User: What surface of the target does this binder cover?

Expert: It covers a stretch of strands and adjoining loops toward the C-terminus of CcmA, a cell shape determination protein from a Gammaproteobacteria bacterium. Every structure and binding outcome here comes from computation, with no experimental measurement behind it.

User: The target sequence is: MIGRGKKTRTARVDTVIGKTTSITGDLNFDGSLHVEGTIVGNVKSSSDENSTLVLDEDGMIEGEIDVANIIINGTVLGNIHSRGHAELMAKARIKGTVYYNLIEMAVGSEVNGNLVHSQEEQLGSVEYLDTGSNSETKS

The starting design, a 72-residue minibinder, is: SEYVFNVRLYAVGEIQEVDFDGEIIRLDEDLKLLSVRLYAEGDTPILELIVRDKDGKKKSIIFEIEPPKKLQ

This is the structural model for those sequences.
Amino acid sequence: MIGRGKKTRTARVDTVIGKTTSITGDLNFDGSLHVEGTIVGNVKSSSDENSTLVLDEDGMIEGEIDVANIIINGTVLGNIHSRGHAELMAKARIKGTVYYNLIEMAVGSEVNGNLVHSQEEQLGSVEYLDTGSNSETKS
Amino acid sequence: SEYVFNVRLYAVGEIQEVDFDGEIIRLDEDLKLLSVRLYAEGDTPILELIVRDKDGKKKSIIFEIEPPKKLQ
Repeated sequence: MIGRGKKTRTARVDTVIGKTTSITGDLNFDGSLHVEGTIVGNVKSSSDENSTLVLDEDGMIEGEIDVANIIINGTVLGNIHSRGHAELMAKARIKGTVYYNLIEMAVGSEVNGNLVHSQEEQLGSVEYLDTGSNSETKS
Repeated sequence: SEYVFNVRLYAVGEIQEVDFDGEIIRLDEDLKLLSVRLYAEGDTPILELIVRDKDGKKKSIIFEIEPPKKLQ
């Protein structure tokens, strides 16, 4: 019955800004930052490729975001630099420029501004997904 | 490689359209758009539409996009 226990990366939440919290000022963080409240200021993480910002649907950030990985389901007023993966969920509302390496946007998301691709020179094998197949190859 | 695109994604009622840099991509009525991905394969920008067909299967529709002629 039990499948093989996959080696899994345990999801961590290092910092949570709750829904009733407002911060004015810049935040620097490592690891995972979850924002359910309001930040007026810049949000930056270390250059760690695993740093992740999660913006909840009620959350709002007004300022510049510089974080490797982002998952946005709330509002951003400002520019975003995401060196890894950017995911805009259905309630994401962004006004500004998003600098991305790979961005996925769910139906319902909105970006009022530019999407600018910025890629480091990691020219490994890159293969398309085969139509009608569920295999994935990424690097 | 840096590319600049103006992209707006709208979900208005049952209309499933992708406005990509002023070009409207309309899906057949029996496809449901779930998400879009933008990335690069080498120097080639890729627009990938993740859809669900009428049989409930997820599929990808892939477009190779001409890079913009200049960056701003």

How do they meet?

Expert: In the binder's fourth strand, Leu34, Val36 and Leu38 form backbone hydrogen bonds with target Val107, Met105 and Ile103, respectively. In its N-terminal loop, Tyr3 and Phe5 pair likewise with target His117 and Leu115. This design is the baseline until a mutant ranks better and replaces it.

User: Binder Ala11, in the first strand, grazes target Val107 and Gly108. What does Ala11Tyr do?

Expert: The mutant ranks about the same, so alanine stays. The binder shifts, and the larger side chain finds no stable partner on the target.

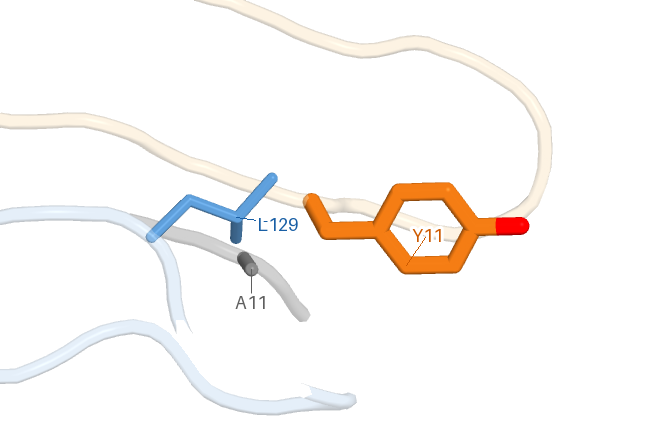
Ala11Tyr is shown in the new pose, with the old side chain gray, the new one orange and target Leu129 blue. Dashes in these pictures mark polar contacts in a single prediction; the text counts only contacts that most of the models share.

User: What about Phe5Trp, where the binder's backbone pairs with target Leu115?

Expert: Predicted binding is essentially unchanged, and the mutation is not kept. Tryptophan preserves the backbone bond, which needs no particular ring, while the pose moves and binder Ala40 loses contact with target His117.

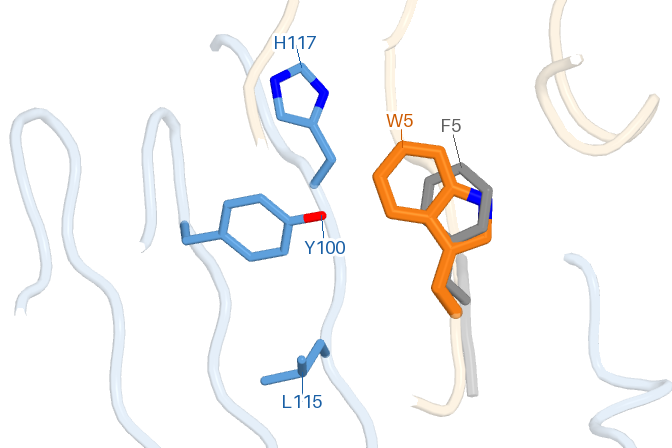
Phe5Trp appears with target Tyr100, Leu115 and His117.

User: Binder Tyr3 rests against target His117 as well as bonding to its backbone. How does Tyr3Trp fare?

Expert: It brings a predicted gain and becomes the baseline. Tryptophan keeps both interactions, and binder Arg8 gains a hydrogen bond to the backbone of target Val111. The broader ring may cover the histidine more effectively.

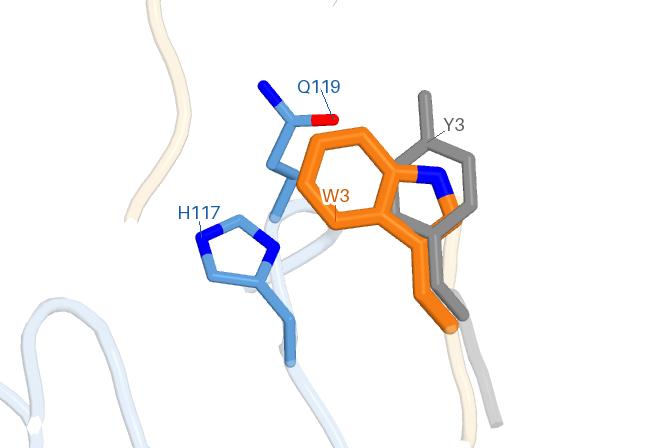
Tyr3Trp is drawn with target His117 and Gln119.

User: Binder Leu38 nestles against target Tyr100 and Ile103. What happens with Leu38Val?

Expert: The predicted loss is large, and the binder can no longer be placed reliably. Valine is shorter and branches closer to the backbone, so it probably falls short of this hydrophobic patch.

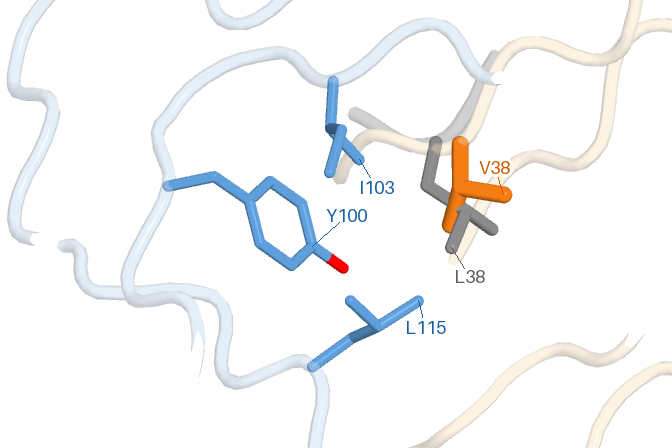
Leu38Val is overlaid on the baseline pose with target Tyr100, Ile103 and Leu115.

User: And Glu66Leu, at a binder loop position with no lasting target contact?

Expert: This mutant ranks worse. Leucine makes no lasting contact either, but the pose shifts and the bond from binder Arg8 to target Val111 disappears. Contacts at the mutated position don't explain the loss.

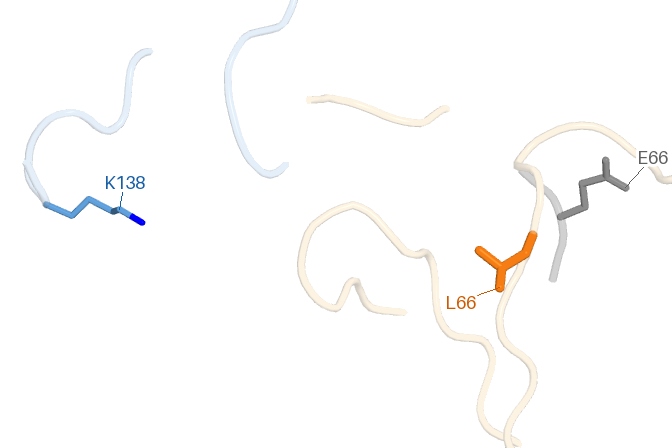
Glu66Leu is shown with target Lys138.

User: Back at binder Leu38, beside target Tyr100 and Ile103, what does Leu38Phe give?

Expert: The modelled interface deteriorates sharply, leaving no dependable pose. Since the smaller valine also loses, this site seems to require a particular shape as well as hydrophobicity, and a rigid ring may crowd it.

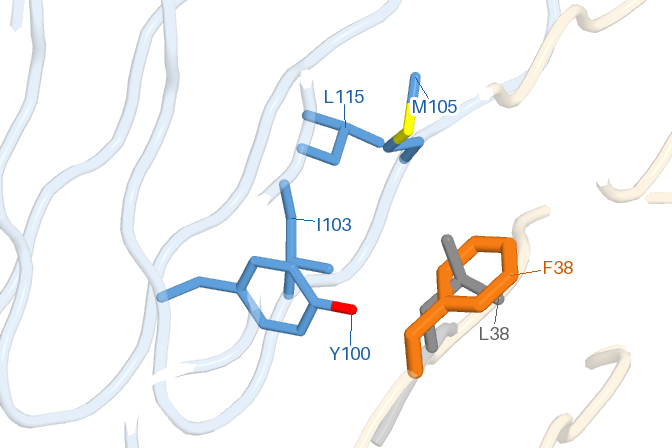
Leu38Phe appears among target Tyr100, Ile103, Met105 and Leu115.

User: Binder Leu34 pairs through its backbone with target Val107. How about Leu34Arg?

Expert: It ranks about level with the baseline, so leucine remains. Arginine keeps the backbone bond, which may explain the tolerance. Binder Arg8 again loses its bond to target Val111, suggesting that this bond is not decisive.

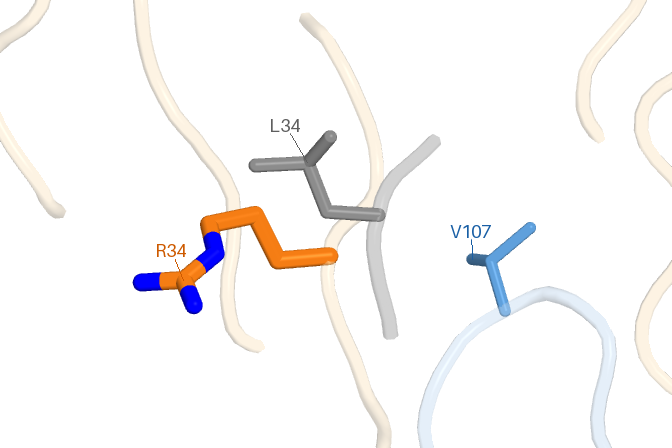
Leu34Arg is drawn beside target Val107.

User: Binder Trp3 lies against target His117 and pairs with its backbone. What follows from Trp3Ala?

Expert: The mutant is predicted to bind far worse, and its placement becomes uncertain. Alanine could in principle make the same backbone bond, so the packing supplied by tyrosine or tryptophan probably helps anchor this loop.

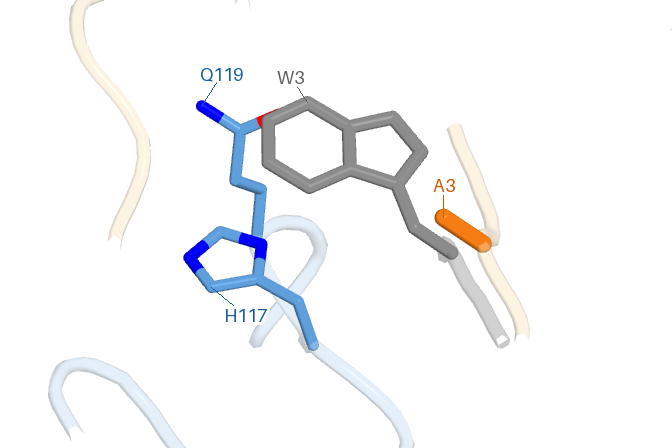
Trp3Ala is overlaid on the baseline pose with target His117 and Gln119.

User: Its neighbour, binder Val4, touches target Asn114 and Val116. What does Val4Gly do?

Expert: It causes a large predicted loss, with no trustworthy arrangement of the complex. Glycine removes the side chain and makes the backbone more flexible, and either effect could loosen the loop's pairing with the target.

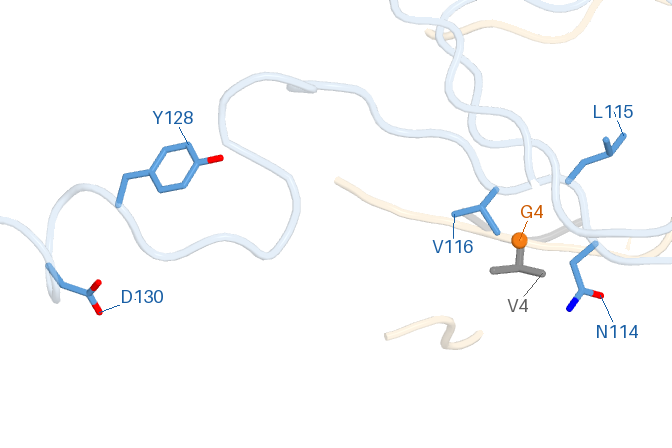
Val4Gly is shown with target residues including Asn114, Leu115 and Val116.

User: Binder Ala11 brushes target Val107, and binder Leu34 bonds to that residue's backbone. What about Ala11Tyr/Leu34Trp?

Expert: The pair ranks far worse and yields no reliable pose. Two bulky rings near target Val107 may crowd each other. Ala11Tyr alone is neutral in the starting design, but without a Leu34Trp single mutant, the tryptophan's effect cannot be separated from that of the combination.

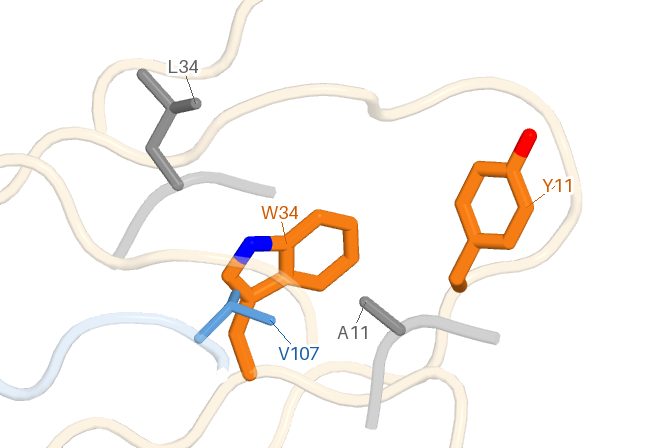
Ala11Tyr/Leu34Trp is overlaid on the baseline pose with target Val107.

User: Binder Ser35 touches and hydrogen-bonds to target Glu104, while binder Val36 pairs with target Met105. How does Ser35Val/Val36His fare?

Expert: Predicted binding is much worse, and the binder has no convincing position. Valine removes a hydroxyl, while histidine replaces a good strand former with a larger, polar residue. Either or both could disturb the strand pairing.

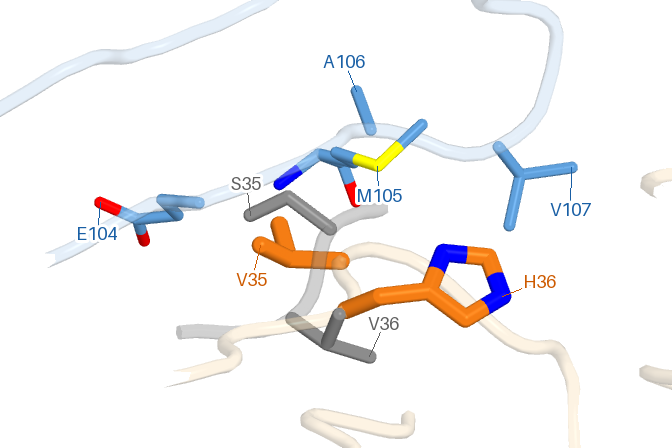
Ser35Val/Val36His appears with target Glu104, Met105, Ala106 and Val107.

User: Binder Leu27 sits in a loop without a persistent target contact. What comes of Leu27Ile?

Expert: The modelled interface improves, and Leu27Ile joins Tyr3Trp in the baseline. Isoleucine has no persistent partner on the target either, so the contacts leave this gain unexplained.

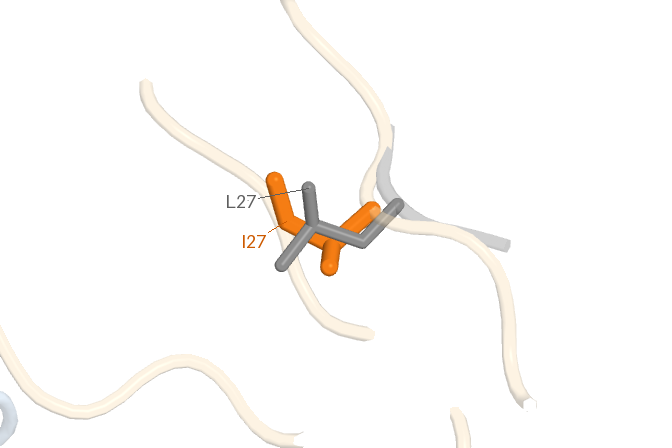
Leu27Ile is shown with no target residue near enough to draw.

User: In the fourth strand, binder Tyr39 leans on target Leu102. And with Tyr39Phe?

Expert: There is no appreciable predicted change, so tyrosine stays. Phenylalanine meets the same leucine, suggesting that the ring provides the contact and the hydroxyl adds little.

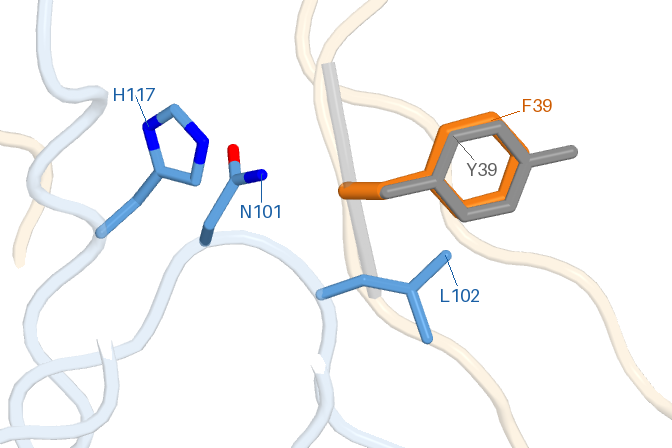
Tyr39Phe is drawn with target Asn101, Leu102 and His117.

User: In the same strand, binder Leu33 presses against target Val107. What does Leu33Gln do?

Expert: The modelled interface deteriorates severely, and the pose is no longer credible. A polar amide is probably a poor substitute for leucine against the hydrocarbon side chain of valine.

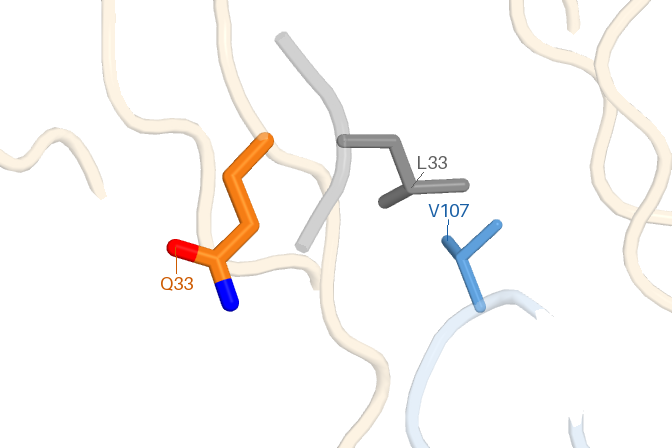
Leu33Gln is overlaid on the baseline pose with target Val107.

User: What about Ser35Gly, at the binder serine that hydrogen-bonds to target Glu104?

Expert: It ranks about the same and is not carried forward. Glycine only skims target Met105, Ala106 and Val107, but binder Ile50 now meets target Glu104, and binder Asn6 bonds to the backbone of target Gly113. These contacts may compensate. The lost hydroxyl alone therefore seems unlikely to explain the Ser35Val/Val36His result.

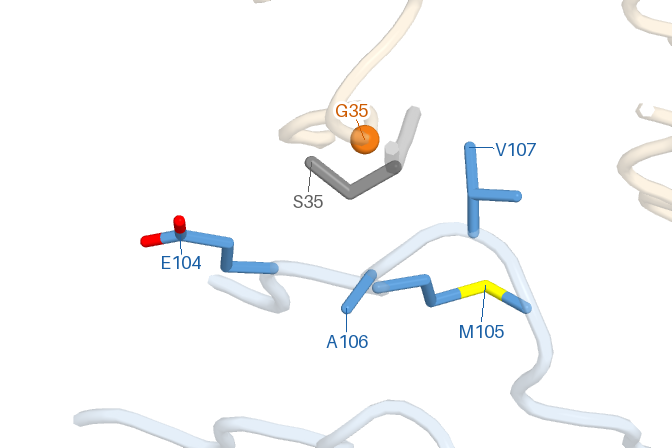
Ser35Gly appears with target Glu104, Met105, Ala106 and Val107.

User: Binder Leu9, in the first strand, contacts target Met105 and Val107, and binder Leu38 contacts target Tyr100 and Ile103. How does Leu9Arg/Leu38Met turn out?

Expert: The result is a large predicted loss. Arginine trades hydrophobic packing for a salt bridge with target Glu110, while methionine keeps the contacts of Leu38 and also reaches target Leu115. The salt bridge may not repay the lost packing, or flexible methionine may fit less well, but neither mutation is tested alone.

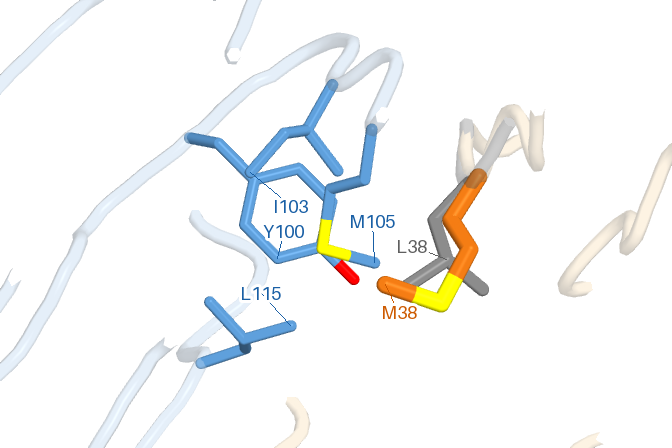
Leu38Met is shown in the new pose with target Tyr100, Ile103, Met105 and Leu115.

User: In the N-terminal loop, binder Glu2 lies against target Val116 and Ser118. What happens with Glu2Gly?

Expert: This mutant is predicted to bind better and becomes the baseline. Glycine pairs backbone to backbone with target His117. Binder Ser1 also gains a hydrogen bond to that histidine, and binder Asn6 gains one to the backbone of target Gly113. Glycine's flexibility may let the chain end settle closer to the target.

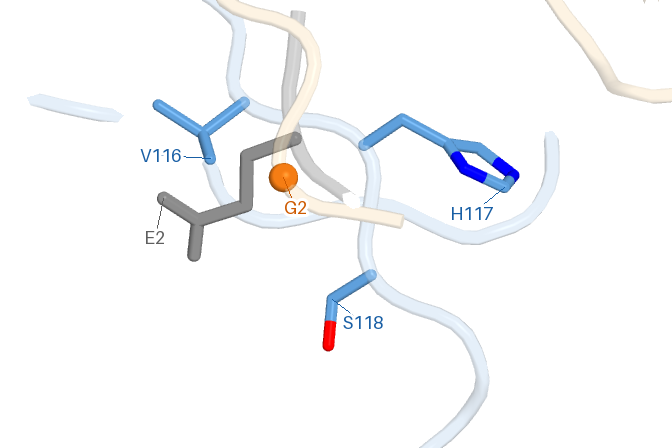
Glu2Gly is drawn with target Val116, His117 and Ser118.

User: Binder Leu9 now rests on target Met105, while binder Leu49, in the fifth strand, has no regular target partner. What does Leu9Pro/Leu49Ile give?

Expert: It gives a predicted gain, and both mutations are kept. Proline touches target Met105 and Val107, while isoleucine still has no regular partner. Binder Ser1 now lies against target Gln119 and bonds to its backbone, binder Asn6 trades its bond with target Gly113 for one with Asn114, and binder Val7 leaves target Leu115. Proline's compact, nonpolar ring may suit this patch, but the gain cannot be assigned to either mutation alone.

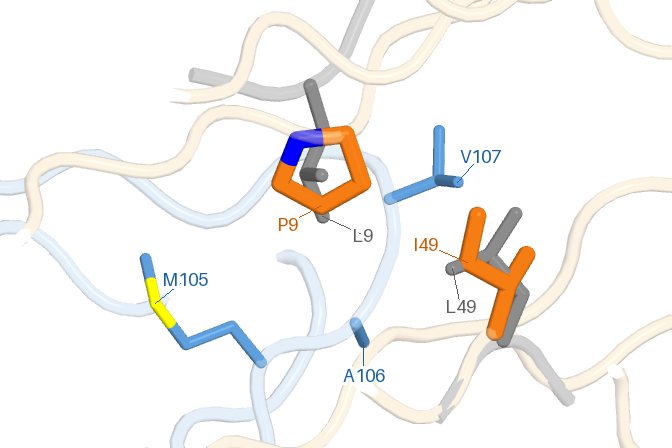
Leu9Pro/Leu49Ile is shown in the new pose with target Met105, Ala106 and Val107.

User: Which design ranks best overall?

Expert: The one carrying Glu2Gly/Tyr3Trp/Leu9Pro/Leu27Ile/Leu49Ile, which ranks far better than the start and has a confidently predicted interface. Its sequence is: SGWVFNVRPYAVGEIQEVDFDGEIIRIDEDLKLLSVRLYAEGDTPILEIIVRDKDGKKKSIIFEIEPPKKLQ

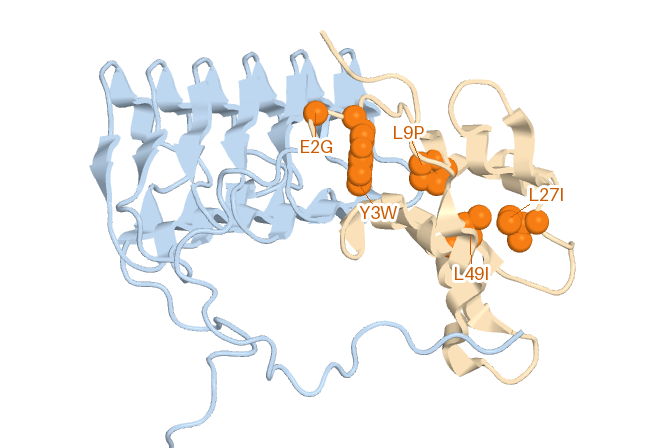
The final complex shows the target in pale blue, the binder in pale orange and side chains that differ from the start as orange spheres.

User: What does this target want from a binder?

Expert: The predictions favor backbone pairing in two places, each supported by well-fitted side chains. Along the binder's fourth strand, they favor leucine at 38 against target Tyr100 and Ile103, a hydrophobic residue at 33 against target Val107, and tyrosine or phenylalanine at 39 against target Leu102. Binder Arg37 retains a salt bridge with target Glu104, though no mutant tests it.

At the binder's N-terminus, they favor glycine at 2 and a large aromatic at 3 beside target His117, with valine at 4 against target Asn114 and Val116. A nonpolar residue at binder position 9 also seems preferred, on the evidence of double mutants only.

The predictions argue against stripping the side chains from binder positions 3 or 4, or introducing glutamine at 33, valine or phenylalanine at 38, or leucine at 66. They also disfavor the combinations Ala11Tyr/Leu34Trp, Ser35Val/Val36His and Leu9Arg/Leu38Met.